# Designing a minibinder for a DNA ligase BRCT domain

How does a small protein grip a surface made largely of serines, threonines, exposed backbone and positive charges? Water already suits these groups, so a binder must replace the hydrogen bonds it disrupts, with little hydrophobic surface to bury. That is the problem at this site on the BRCT domain of DNA ligase from Rubrobacter xylanophilus.

Target sequence: PEEGPLSGRRLVITGTLSRPRSEISDLIEGAGGTVTSSVSRNTDYLVAGENPGSKLERARELGVPVLDEEGLRRLLSGEERPG

Starting minibinder, 67 residues: RSLVERLLDKIDRRSEYPDARELKRQFLRELRNVRSEEELWKVHDRYQDMYDDLVAAINAAEGENEQ

Folding the sequences together gives this model.
């Protein structure tokens, strides 16, 4: 329902980040995005921390762009980042 | 109820799968070693990933083989 930099975007989080995943999810949702648990063709971004596991491989297979934590931060703030 | 308890409940709902039972055993073992809130949420998030992977594998085996 929010209008924001991630409005209409679907994201998946994987790996160990610098903050709890619940906090990252709250930030994404506050920016208008949707967080889901699996990577699909409809996934707009994968946010990958340390040891991202099989979700990274799925993202590569499906051509889903991968962000690190800094990339996500810039996207949330409206700074310029690819993807 | 805590994020840890919610994840344990989710894993328990899959207890017919040996991999889920093993995942629960490993999660509980690691939780015993936790010494801080930071360690707790890191262990939780790592096992959330492993749970998500398990669910994806189950769904692929059960749902997509019929297509």
């Amino acid at each position: 329902p929010e209008e924001g930099p991630l409005s209409g975007r679907r994201l998946v989080i994987t790996g160990t980040l610098s903050r709890p995943r619940s906090e990252i999810s709250d930030l994404i949702e506050g920016a208008g995005g949707t967080v889901t648990s699996s990577v699909s063709r409809n996934t707009d971004y994968l946010v990958a921390g340390e040891n991202p596991g099989s979700k990274l491989e799925r993202a590569r297979e499906l051509g889903v762009p991968v962000l690190d934590e800094e990339g996500l931060r810039r996207l949330l703030s409206g700074e310029e980042r690819p993807g | 109820r805590s994020l840890v308890e919610r994840l344990l409940d989710k894993i328990d709902r899959r207890s017919e799968y040996p991999d889920a039972r093993e995942l629960k055993r490993q999660f509980l073992r690691e939780l015993r070693n936790v010494r801080s809130e930071e360690e707790l949420w890191k262990v939780h998030d790592r096992y959330q990933d492993m749970y998500d992977d398990l669910v994806a594998a189950i769904n692929a085996a059960e749902g997509e083989n019929e297509q």

Every structure and outcome here is a model's prediction, untested by experiment.

The starting binder docks through its third helix. Its Trp41 lies against the target loop from Leu17 to Pro20, and its Lys42 against target Thr16. Four binder aspartates follow: Asp45 meets target Arg21, Asp49 reaches target Thr14, Gly15, Arg21 and Lys55, Asp52 pairs with that same lysine, and Asp53 hydrogen-bonds to target Ser54. Each variant is built from, and compared with, the best design so far, called the incumbent.

1. With K42F+D45R+D52W, predicted binding is far weaker. The binder has no reliable placement, so its new contacts are unknown. Plausibly, an arginine at binder position 45 repels target Arg21, while tryptophan cannot replace the salt bridge to target Lys55. The starting design stays.

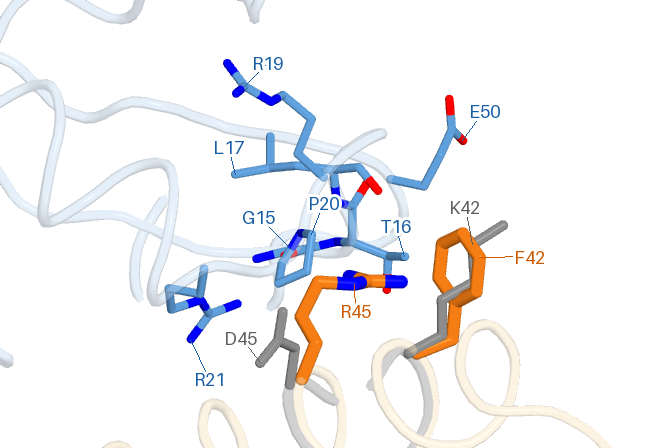
D45R and K42F laid onto the incumbent's pose near target Thr16, Pro20 and Arg21, with old side chains gray, new ones orange and target residues blue. The close-ups each come from a single predicted structure, whose polar contacts are dashed; a bond that most other predictions lack is treated as absent in the text.

2. L3D+Y47W+Q48E outperforms the starting design in silico and becomes the incumbent. In the binder's first helix, Leu3 only grazes target Ser22, whereas Asp3 hydrogen-bonds to it. In the third, Glu48 turns a glancing contact with target Arg21 into a salt bridge. These polar matches probably explain the gain, since binder Trp47 makes no lasting contact, though no edit is isolated.

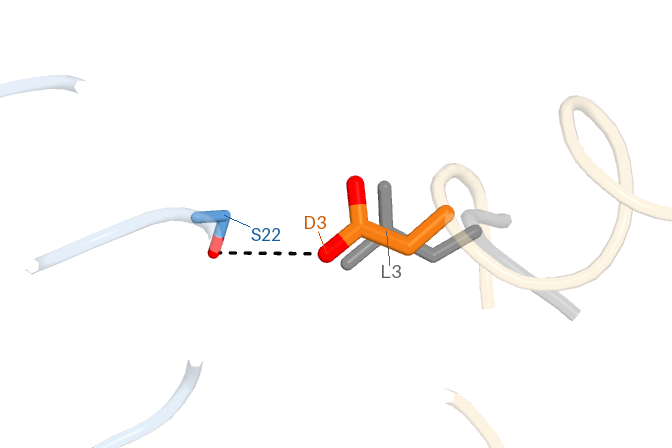
L3D beside target Ser22.

3. Predicted affinity falls with D9I+D45A+E66N, and the edits are dropped. Binder Ala45 still rests on target Arg21 and makes a backbone hydrogen bond to it, but binder Glu48 loses its salt bridge to that arginine, which may be the cost. Binder positions 9 and 66 lie off the interface, yet could contribute indirectly.

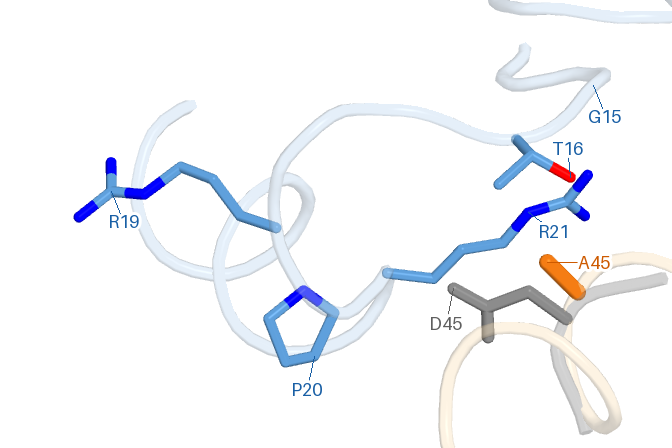
D45A among target Gly15, Thr16, Arg19, Pro20 and Arg21.

4. S15L+G63A leaves predicted binding about the same, so the incumbent stays. Neither the binder's loop position 15 nor position 63, late in its third helix, holds a contact with the target before or after.

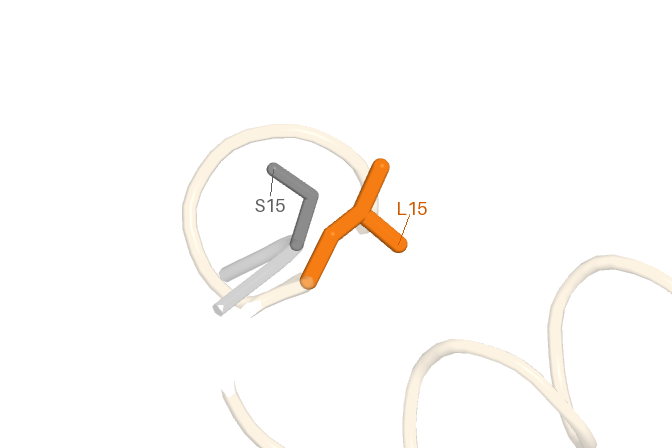
S15L, with no target residue near enough to draw.

5. The modelled interface deteriorates sharply with E48F+D49V+D52T, and no dependable pose emerges. The edits remove the binder's salt bridges to target Arg21 and Lys55, along with the carboxylate that hydrogen-bonds to target Thr14 and the Gly15 backbone. Uncharged replacements probably leave these groups poorly compensated for losing water.

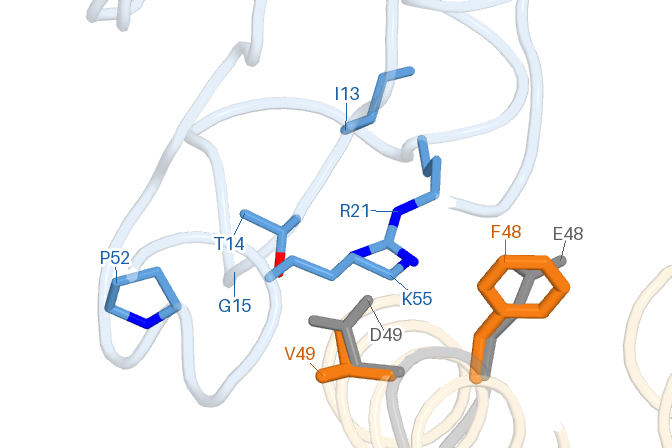
D49V and E48F overlaid on the incumbent's pose near target Thr14, Gly15, Arg21 and Lys55.

6. K42Y+D45H+D52L underperforms badly in silico, again without a trustworthy docking. As in variant 1, the binder residues facing target Thr16, Arg21 and Lys55 all change. Losing the charge of binder Asp52 and crowding position 45 with a ring are both reasonable suspects.

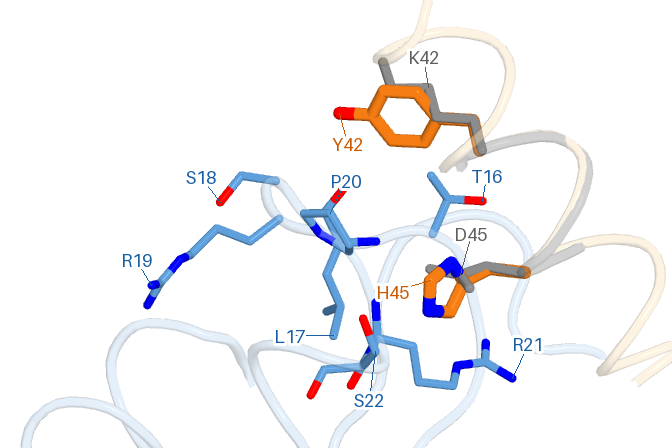
D45H and K42Y overlaid on the incumbent's pose along target Thr16 to Ser22.

7. E22Y+E38L+W41Y is predicted to diminish binding greatly, and the binder's placement becomes uncertain. Of the three original binder residues, only Trp41 steadily touches the target. Tyrosine's smaller ring may cover the target's Leu17 to Pro20 loop less well, although removing two glutamates could also reduce attraction to this positive site.

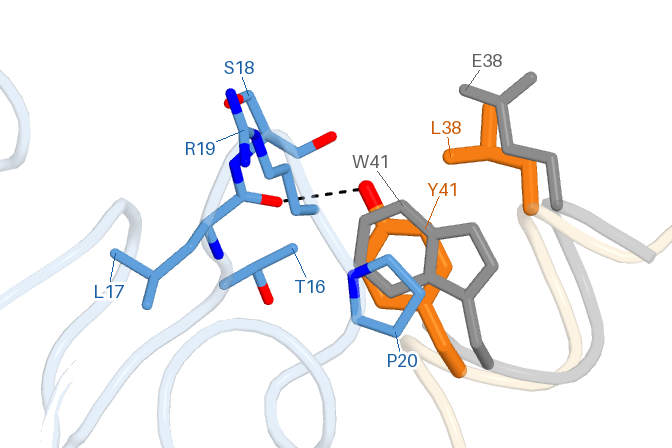
W41Y and E38L with the target loop from Thr16 to Pro20.

8. With H44A+D45A, predicted affinity rises, giving a new incumbent. Binder Ala45 packs against target Arg21 and makes a backbone hydrogen bond to it, while position 44 stays off the interface. The pose shifts, and binder Asp3 now also touches target Pro20 and hydrogen-bonds to the backbone of target Arg21 and Ser22. Smaller side chains may let the binder settle differently. Since D45A also appears in variant 3, any benefit seems to depend on the accompanying edits.

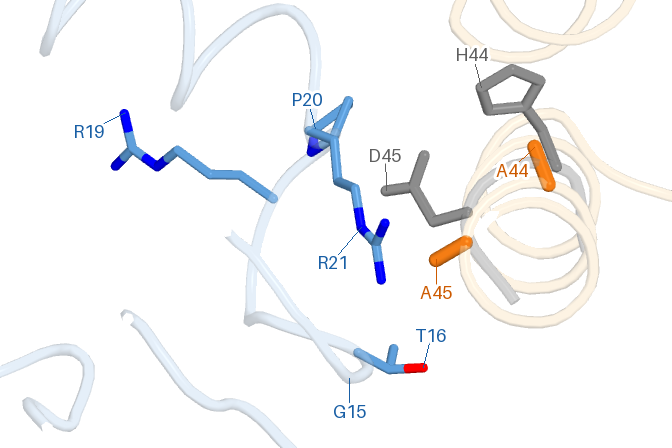
D45A and H44A near target Gly15, Thr16, Arg19, Pro20 and Arg21.

9. Predicted binding is much weaker for R6Q+D53K, which has no convincing pose. In the incumbent, Arg6 leans on target Ser22 and Asp53 hydrogen-bonds to target Ser54. Reversing the charge at binder position 53 may break that bond and repel target Lys55, but the two edits cannot be separated.

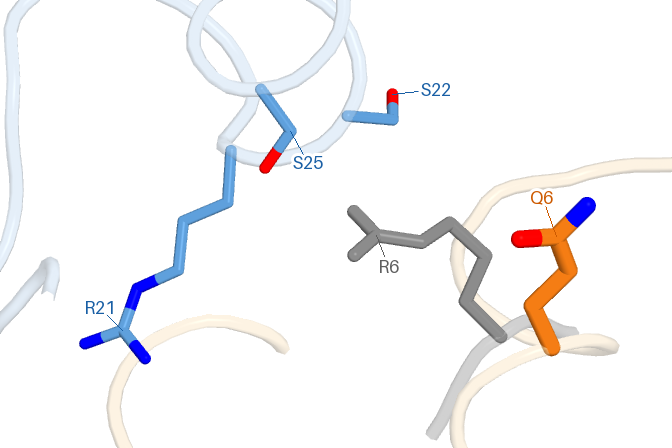
R6Q overlaid on the incumbent's pose near target Arg21, Ser22 and Ser25.

10. D9V+A45Y+M50R heavily underperforms the incumbent in silico. Binder Tyr45 spreads across the target loop and hydrogen-bonds to the backbone of target Arg19 and Arg21, and binder Asp52 gains a salt bridge to that Arg21. However, binder Asp3 loses target Pro20, binder Trp41 loses target Leu17, and binder Lys10 loses a hydrogen bond to target Ser37. The large ring seems to gain contacts at the expense of others, though the two noncontacting edits may also hurt.

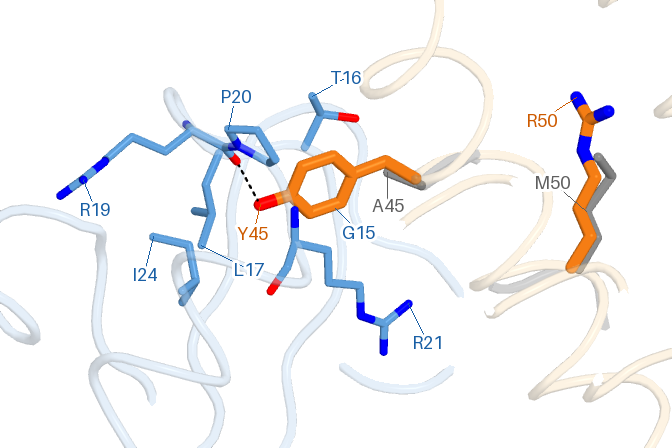
A45Y and M50R with target residues including Gly15, Leu17, Pro20 and Arg21.

11. L31V+A57E+G63A is predicted to boost binding, and all three edits are carried forward. None of these positions in the binder's second and third helices steadily touches the target, so contacts do not explain the gain. Added negative charge or a steadier helix might, although G63A brings no evident benefit in variant 4.

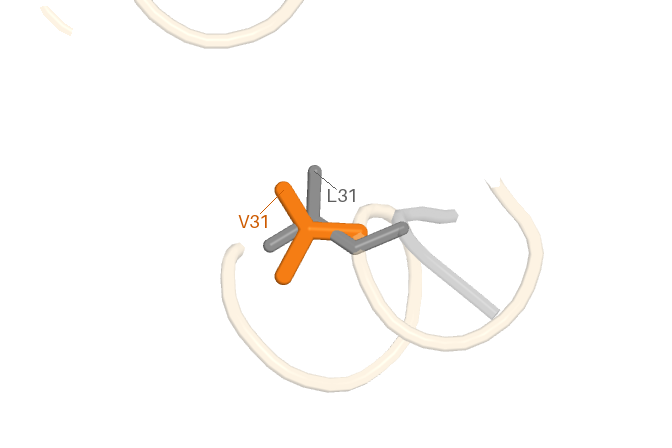
L31V, with no target residue close enough to show.

12. The modelled interface deteriorates with N33A+L40K, so the incumbent stands. Both binder positions lack persistent target contacts before and after. A lysine replacing leucine beside binder Trp41 could disturb the third helix's packing, but that is conjecture.

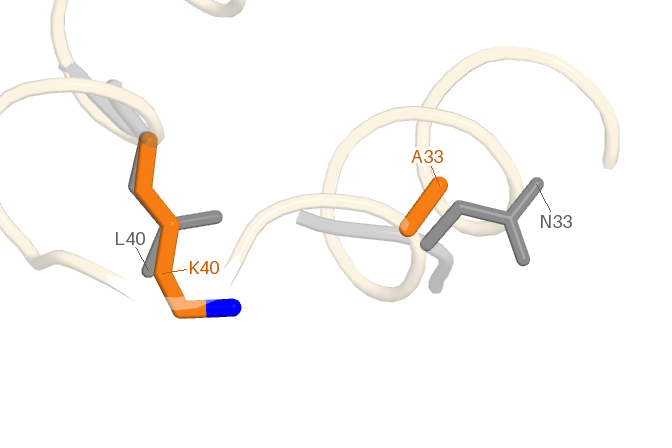
N33A and L40K, with no target residue within drawing range.

13. Predicted affinity falls steeply with E16R+V34A+Y51L. These binder positions, two in loops and one in the third helix, do not engage the target, yet the hydrogen bond from binder Lys10 to target Ser37 disappears. Altered internal packing or a less negative charge may be responsible.

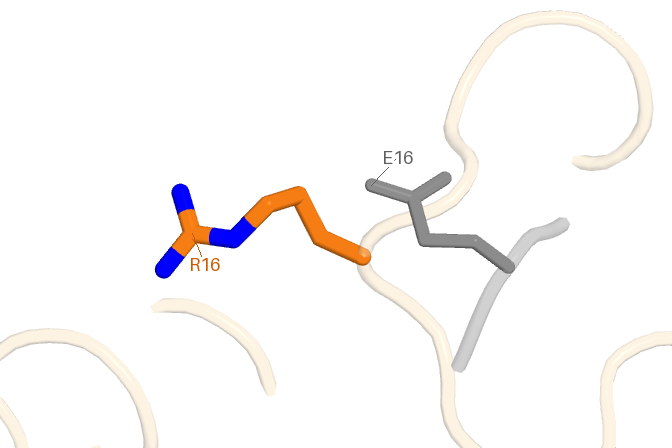
E16R, with the old binder laid onto the new pose and no target residue near enough to draw.

14. For D9I+N33A, predicted binding is weaker. Contacts offer no explanation, as neither binder position holds onto the target. Each edit has appeared in an earlier losing variant, which casts suspicion on both without isolating either.

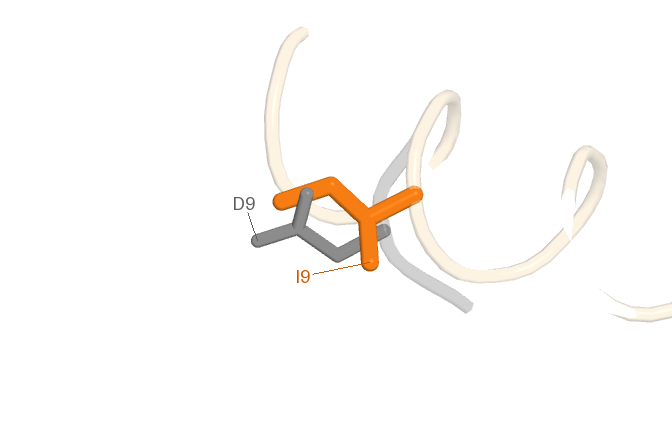
D9I, with no target residue close enough to appear.

15. R6M+K10E+K42R is predicted to diminish binding severely. Binder Met6 and Arg42 preserve the packing against target Ser22 and Thr16 respectively, and binder Glu48 adds packing on target Arg21. Binder Glu10, however, loses the lysine's hydrogen bond to target Ser37. That is the clearest suspect, and it suggests that extra acid does not help everywhere.

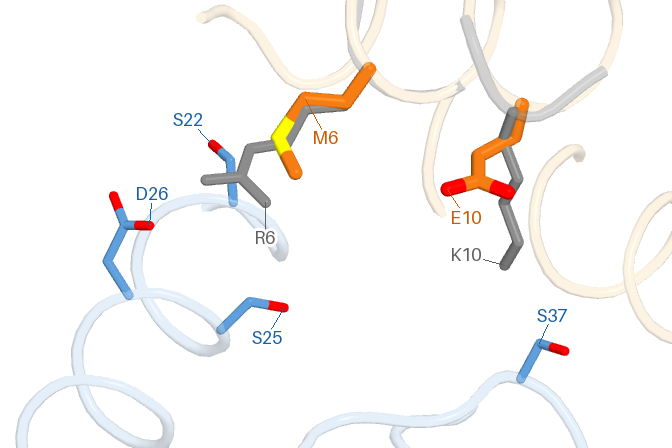
R6M and K10E near target Ser22, Ser25, Asp26 and Ser37.

16. With D3E+A45N+E48Q, the modelled interface deteriorates greatly. Binder Glu3 still hydrogen-bonds to target Ser22 but loses the bonds to the target backbone, perhaps because it is one carbon too long. Binder Asn45 only brushes the target, and neutral Gln48 touches target Arg21 without a salt bridge. Binder Lys10 and Trp41 also let go of target Ser37 and Leu17 respectively.

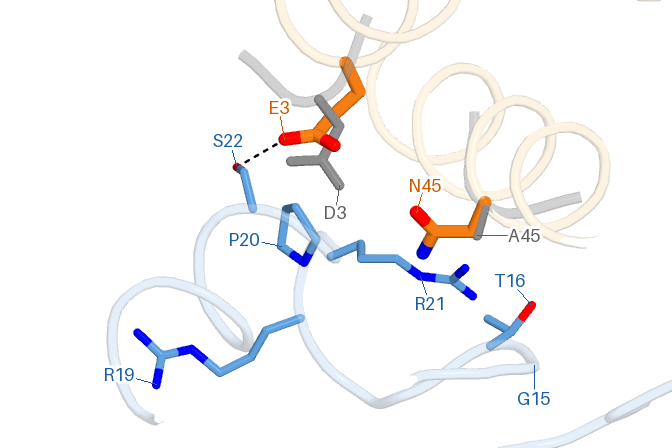
D3E and A45N near target Gly15, Pro20, Arg21 and Ser22.

The best design is variant 11, which carries L3D+L31V+H44A+D45A+Y47W+Q48E+A57E+G63A. Its predicted binding is far stronger than the starting design's, and its interface is modelled with confidence.

Final sequence: RSDVERLLDKIDRRSEYPDARELKRQFLREVRNVRSEEELWKVAARWEDMYDDLVAEINAAEAENEQ

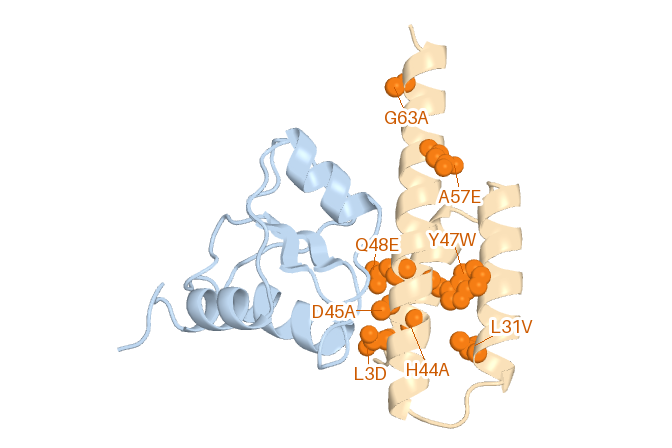
The final complex, with the target pale blue, the binder pale orange and side chains that differ from the start as orange spheres.

The predictions favor an acidic face on the binder's third helix: Glu48, Asp49 and Asp52 to pair with target Arg21 and Lys55, and Asp53 to hydrogen-bond to target Ser54. Against the target loop, they favor the broad ring of binder Trp41, with Lys42 alongside and a small alanine at position 45, paired with Ala44. The binder's first helix adds a second grip, with short Asp3 bonding to the target backbone at Arg21 and Ser22, Arg6 resting on target Ser22, and Lys10 donating a hydrogen bond to target Ser37.

They disfavor neutralizing or reversing the interface acids, adding bulk at binder position 45, and giving up the contacts of binder Asp3, Lys10 or Trp41. Because every variant combines edits, these preferences are firmer as a pattern than for any single residue.